Sequence variants of a minibinder against NrdI

The target is the protein NrdI from Wigglesworthia glossinidia brevipalpis.

Target sequence: MSVLVYFSSSSENTHRFVKKLCIPAKRIPLIDKKEFQIKSPYILVIPSYNNGILDTAVPHQVTNFLNTLHNKFFLKGVIGSGNKNFGVNFCIAGNIISKKYKVPLLYKFELLGTNKDVINVKNGINKFWKKLNLEKKNQNA

Starting binder sequence: SPTTEAERKKLRDFIRSNHKELLGDLGTEEDFQELLSLVDKYAGLPPEEAMDKVIEYMEKMKKEKLQ

Predicted starting complex, target first:
């Protein structure tokens, strides 16, 4: 039930973090290929591109991925990575996606993340899915 | 589990938000109403399955209009 979808640049920072989570995950390709579809609820993990221009903060591969109806519908949350040296632009891609697709920004971490970040994200993901399942039951009552 | 009323509302909102983007000038009000009817038609399915069928229908509708 808990599926991650992520993008990682050639630096591999986000990829390395996601691998530490030991959660089923699908990677958005670096090179634009035929987009794949996600047909179940998922959480998106993305870095911020940091060239000082908000228009390019979200990787275009992510934008193209979310332009597919299935991928748009099944997005339930976003986790952002970034660089605190950018101040107010820290994890700006996560904020942009959260606002545009009206999903919560669940966590922010810096660069490769710490071991504490791994623990926090694993626990936060489990808590998030449990909360969504409880909300489904309450809507049926 | 069948869709709940809240889930059906989300499906209809999704259709409302996305049908013009998908169909553009080729989409008609009749097309939109047809898509909305699918939510009731598939009310007995789990919401993920219902949405999958609705999206397949929307994509098929687009493909047929582009021919």
């Amino acid at each position: 039930m808990s599926v991650l979808v992520y993008f990682s640049s050639s630096s591999e920072n986000t990829h390395r973090f996601v691998k530490k989570l030991c959660i089923p995950a699908k990677r958005i390709p670096l090179i634009d290929k035929k987009e794949f579809q996600i047909k179940s609820p998922y959480i998106l993990v993305i870095p911020s591109y940091n060239n000082g221009i908000l228009d390019t903060a979200v990787p275009h591969q992510v934008t193209n991925f979310l332009n597919t109806l299935h991928n748009k519908f099944f997005l339930k949350g976003v986790i952002g990575s970034g660089n605190k040296n950018f101040g107010v632009n820290f994890c700006i891609a996560g904020n942009i996606i959260s606002k545009k697709y009206k999903v919560p920004l669940l966590y922010k971490f810096e660069l490769l993340g710490t071991n504490k970040d791994v623990i926090n994200v694993k626990n936060g993901i489990n808590k998030f899915w449990k909360k969504l399942n409880l909300e489904k039951k309450n809507q049926n009552a | 589990s069948p869709t709940t009323e809240a889930e059906r509302k989300k499906l209809r909102d999704f259709i409302r938000s996305n049908h013009k983007e998908l169909l553009g000038d080729l989409g008609t009000e009749e097309d939109f109403q047809e898509l909305l009817s699918l939510v009731d038609k598939y009310a007995g399915l789990p919401p993920e399955e219902a949405m999958d069928k609705v999206i397949e229908y929307m994509e098929k509708m687009k493909k047929e209009k582009l021919q």

All structures and outcomes here are computed predictions, and none is an experimental measurement.

How does predicted affinity change with N18A, in the binder's first helix?

Prediction: Predicted affinity falls. Alanine removes an amide that can form hydrogen bonds, so the loss may be a polar contact. Neither the starting design nor this variant is placed reliably on the target, however, which leaves that explanation tentative.

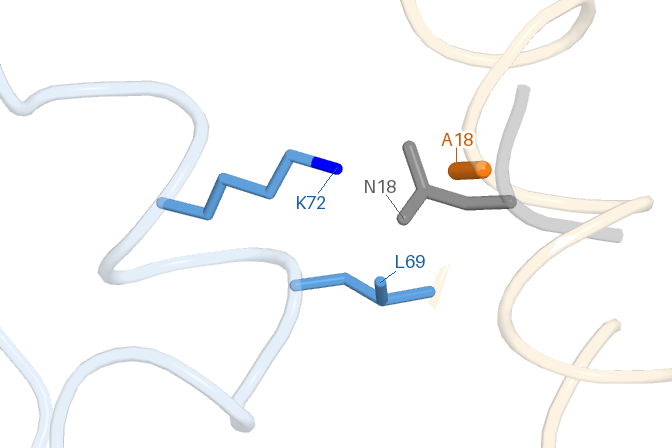
N18A near target L69 and K72, with the old side chain in gray, the new one in orange and target residues in blue. The close-ups each come from a single predicted structure, whose polar contacts are dashed; the text follows the consensus of the predictions, so the two can differ.

Is M51K, in the binder's third helix, likely to strengthen binding?

Prediction: No, it probably weakens it. A flexible, hydrophobic side chain gives way to a positively charged one that is generally costlier to bury. With the binding arrangement uncertain before and after, no particular contact can be blamed.

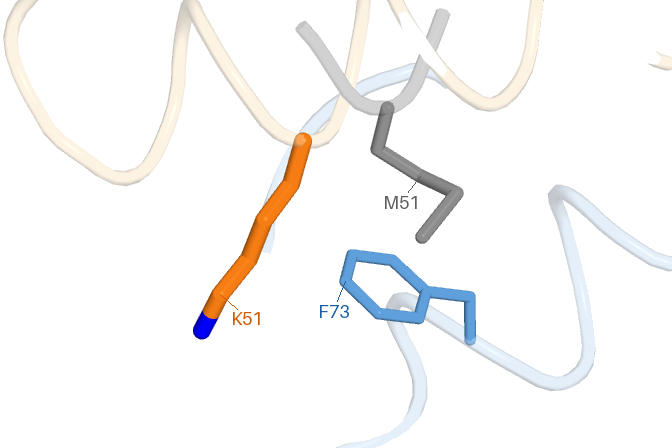
M51K on the binder, shown with target F73.

Does I55Q, also in the third helix, bring about stronger binding than the starting design has?

Prediction: No, modelled binding weakens. Glutamine puts a polar amide in place of a branched hydrocarbon. The position may prefer a nonpolar side chain, though neither design docks clearly enough to show this.

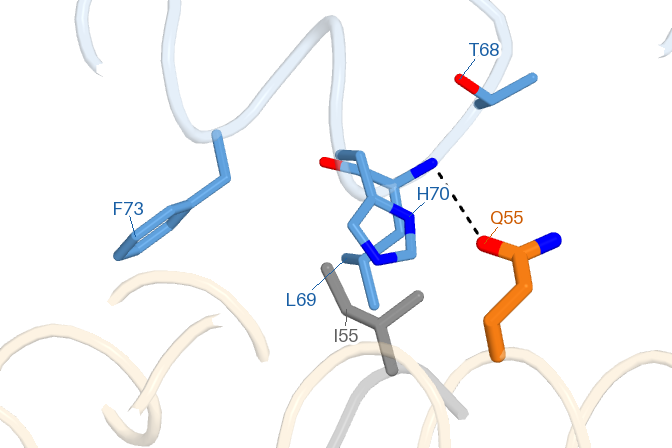
I55Q with target T68, L69, H70 and F73.

What happens to predicted affinity with M51R, in the third helix?

Prediction: It holds about steady, and the binder keeps M51. Arginine is positive like lysine, so charge alone seems not to explain the M51K result. The binder's placement remains unresolved and offers no reason for the difference.

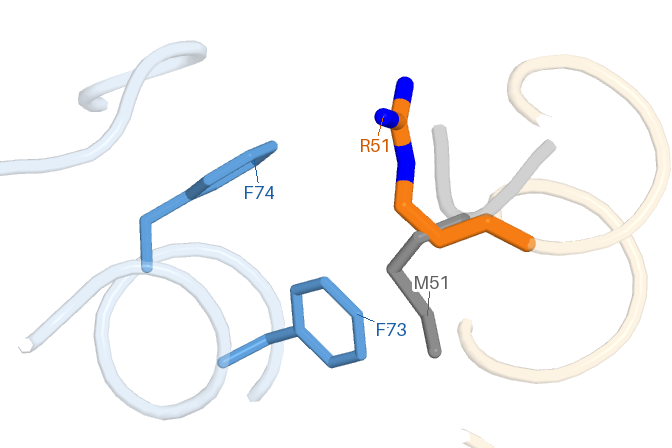
M51R beside target F73 and F74.

Is K9E, in the first helix, likely to improve binding?

Prediction: No, weaker binding is expected. The mutation turns a positive charge negative, but there are no dependable contacts for either residue to account for the decline.

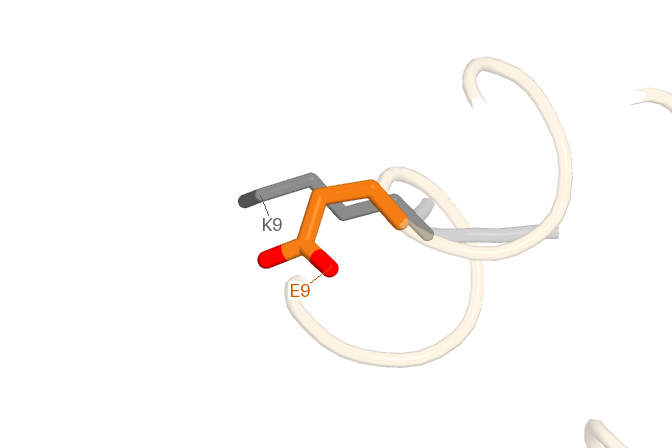
K9E on the binder, with no target residue near enough to draw.

Does M58W, in the third helix, give stronger binding than the best design so far?

Prediction: No; computed binding roughly matches that of the starting design. Where methionine has no trustworthy placement, tryptophan rests against target L69. That hydrophobic pairing is chemically reasonable, but it brings no clear gain, and M58 stays.

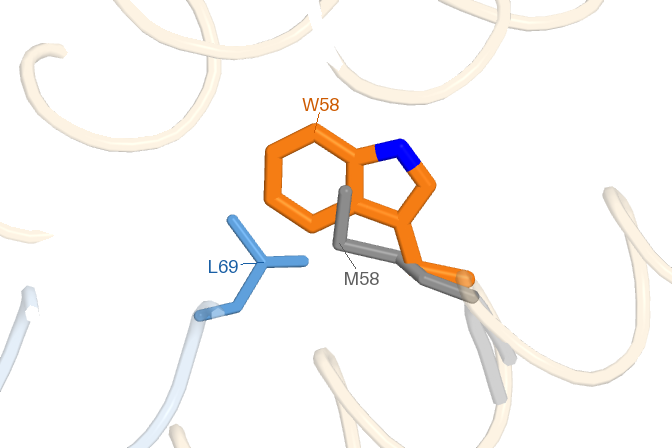
M58W alongside target L69.

How does predicted affinity respond to E48D, in the third helix?

Prediction: Predicted affinity drops. Aspartate keeps the negative charge on a side chain one carbon shorter. Reach might matter, but neither design has a settled position from which to judge.

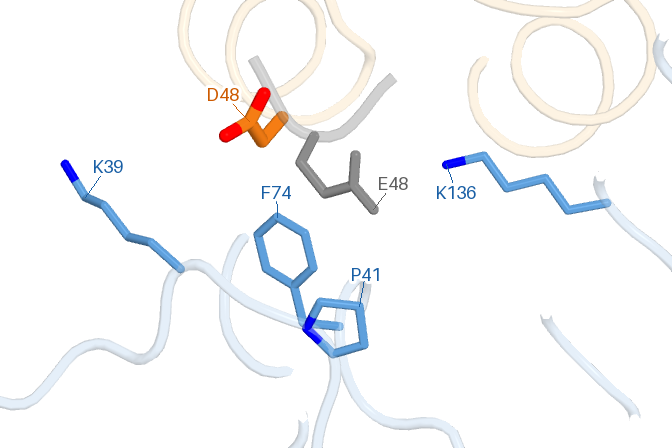
E48D with target K39, P41, F74 and K136.

Is E21Q, in the first helix, likely to tighten binding?

Prediction: No, it is probably neutral. Glutamine removes the negative charge while keeping nearly the same shape. How the binder sits on the target is unclear with either residue, and the mutation is not kept.

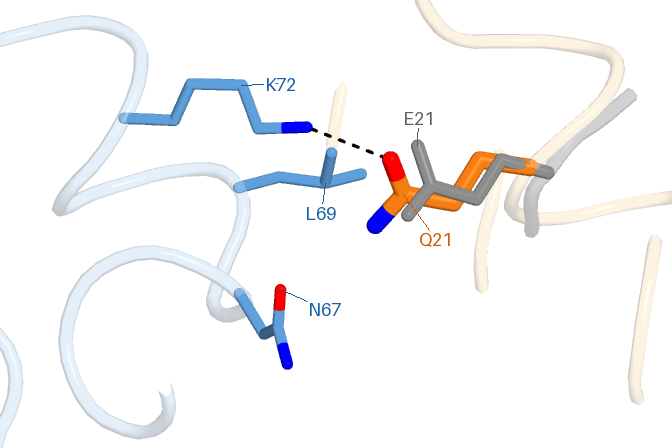
E21Q with target N67, L69 and K72.

Does D52W, in the third helix, lead to stronger binding than the starting design has?

Prediction: No, computed binding weakens. A small acidic side chain becomes a large aromatic one. Either the lost charge or the added bulk could be responsible, and the uncertain structures cannot separate the two.

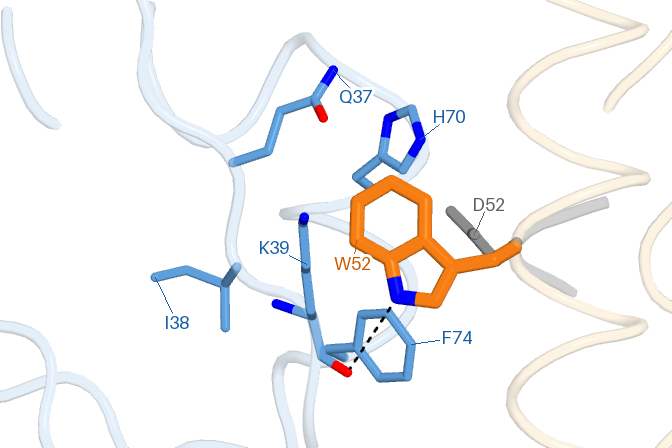
D52W among target Q37, I38, K39, H70 and F74.

What change in predicted affinity follows from L11Q, in the first helix?

Prediction: Predicted affinity rises sharply. With leucine the binder has no well-defined position, whereas with glutamine it settles onto the target, Q11 lying against target F73. That contact alone hardly explains so large a gain, since leucine can also pack against a ring. The mutation may instead change how the binder's helices sit together and face the target. This variant becomes the best design so far.

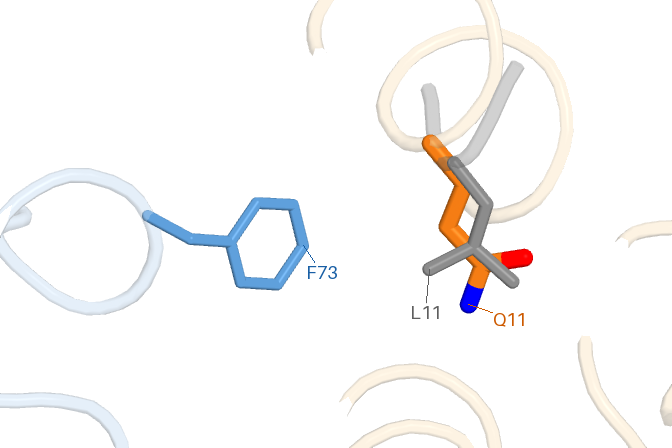
L11Q next to target F73.

With Q11 in place, is E48D in the third helix likely to strengthen binding?

Prediction: No, it probably makes little difference. Glutamate lies against target S40, P41 and F74, while the shorter aspartate keeps P41 and F74 but loses S40. Elsewhere, binder E56 gains a salt bridge to target K39, which may offset the loss. The same mutation is unfavorable in the starting design, so its effect appears to depend on the surrounding sequence. The binder keeps E48.

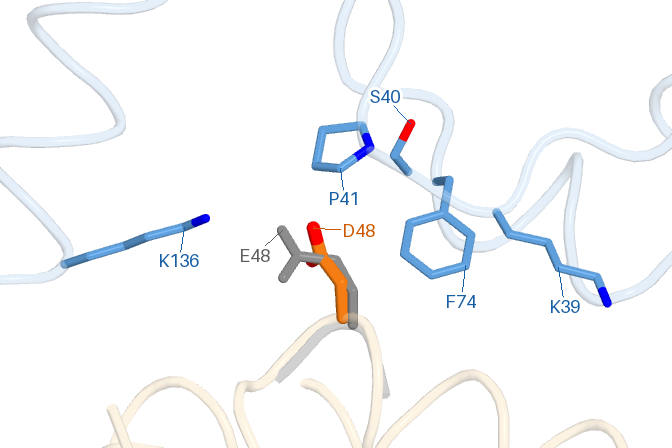
E48D with target K39, S40, P41, F74 and K136.

Does E56N, in the third helix, bring about stronger binding than the best design so far?

Prediction: Yes, stronger binding is predicted. Glutamate only grazes target K39, and the smaller, neutral asparagine only brushes target H70. Such light contacts do not explain the gain, which may come indirectly from removing a negative charge at the edge of the interface. E56N is carried forward with L11Q.

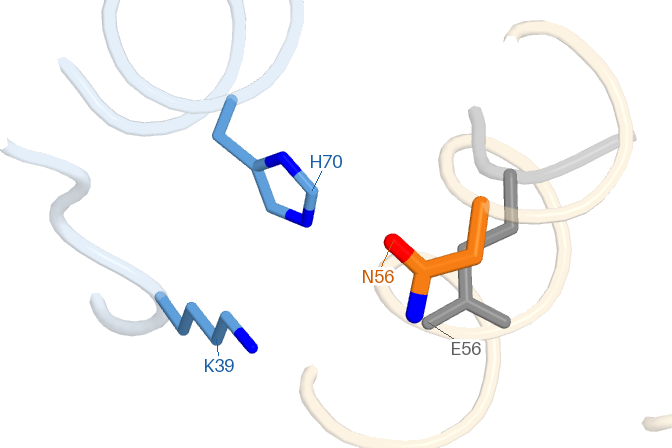
E56N near target K39 and H70.

How does predicted affinity change when K9E is added to L11Q and E56N?

Prediction: It stays about level. Neither lysine nor glutamate at this first-helix position makes a lasting contact with the target, which fits the indifference to charge here, though it leaves the earlier decline with K9E unexplained. K9 is retained.

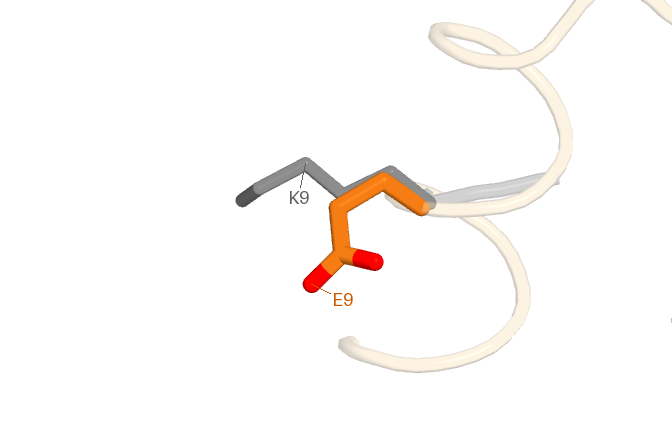
K9E on the binder, with no target residue close enough to be shown.

Is K10E, the next position along the first helix, likely to improve binding?

Prediction: Yes, binding is expected to strengthen. Lysine makes only glancing contact with target F73. Glutamate packs against that ring and forms a salt bridge with target K76. The likely reason for the gain is that a charge which would repel K76 now attracts it, while the side chain's carbons cover part of F73. K10E joins L11Q and E56N in the best design so far.

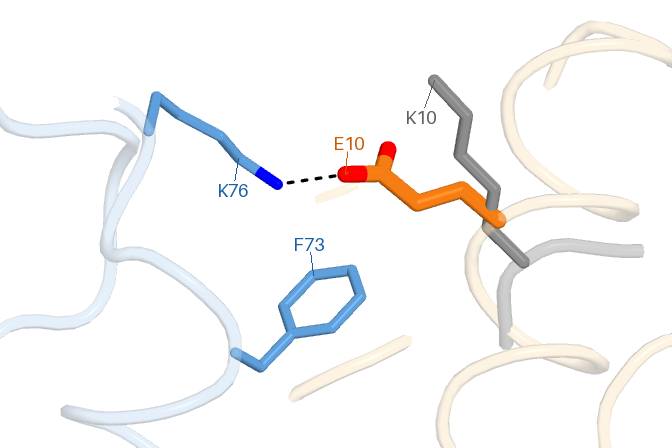
K10E with target F73 and K76.

Does M51Y, in the third helix, give stronger binding than the best design so far?

Prediction: No, modelled binding is far weaker. Methionine rests against target F73, but with tyrosine the binder no longer has a reliable position on the target. A rigid, bulky ring with a polar hydroxyl may not fit where flexible methionine does. M51 stays.

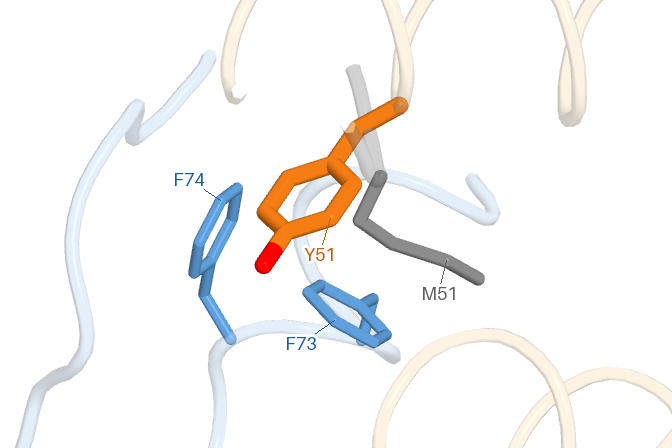
M51Y beside target F73 and F74.

The best design overall carries K10E, L11Q and E56N. It is predicted to bind far better than the starting design, and its interface is modelled with confidence.

Final binder sequence: SPTTEAERKEQRDFIRSNHKELLGDLGTEEDFQELLSLVDKYAGLPPEEAMDKVINYMEKMKKEKLQ

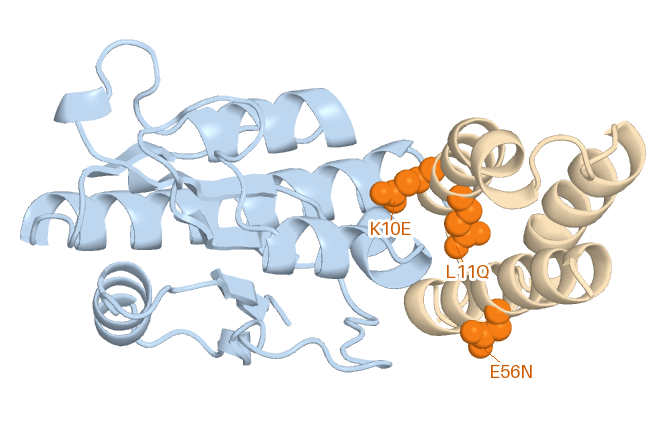
The final complex, with the target in pale blue, the binder in pale orange and the side chains from K10E, L11Q and E56N as orange spheres.

What does this target want from a binder?

The predictions favor hydrophobic side chains over target L69 and F73, supplied by the binder's first and third helices. Binder F14 lies across target L69, K72 and F73. Binder L22, I55 and M58 also cover L69, with I55 reaching target H70, and binder M51 rests on F73.

Around that patch, they favor acidic and polar partners for the target's lysines. Binder E10 forms a salt bridge with target K76, E21 with target K72, and D52 with target K39. D52 also hydrogen-bonds to target H70, and binder N18 does so with K72 while touching L69. Further packing comes from binder E48 against target S40, P41 and F74, binder A6 against target K136 and Q139, and binder E7 against K136. Glutamine is favored over leucine at binder position 11, and asparagine over glutamate at 56, although neither is among the main contacts of the final interface.

The predictions argue most strongly against tyrosine at binder position 51. They also disfavor lysine there, alanine at 18, tryptophan at 52 and glutamine at 55. Those four results fit the roles these positions have in the final complex, but they come from variants whose placement is uncertain, so the structural reasons remain inferences.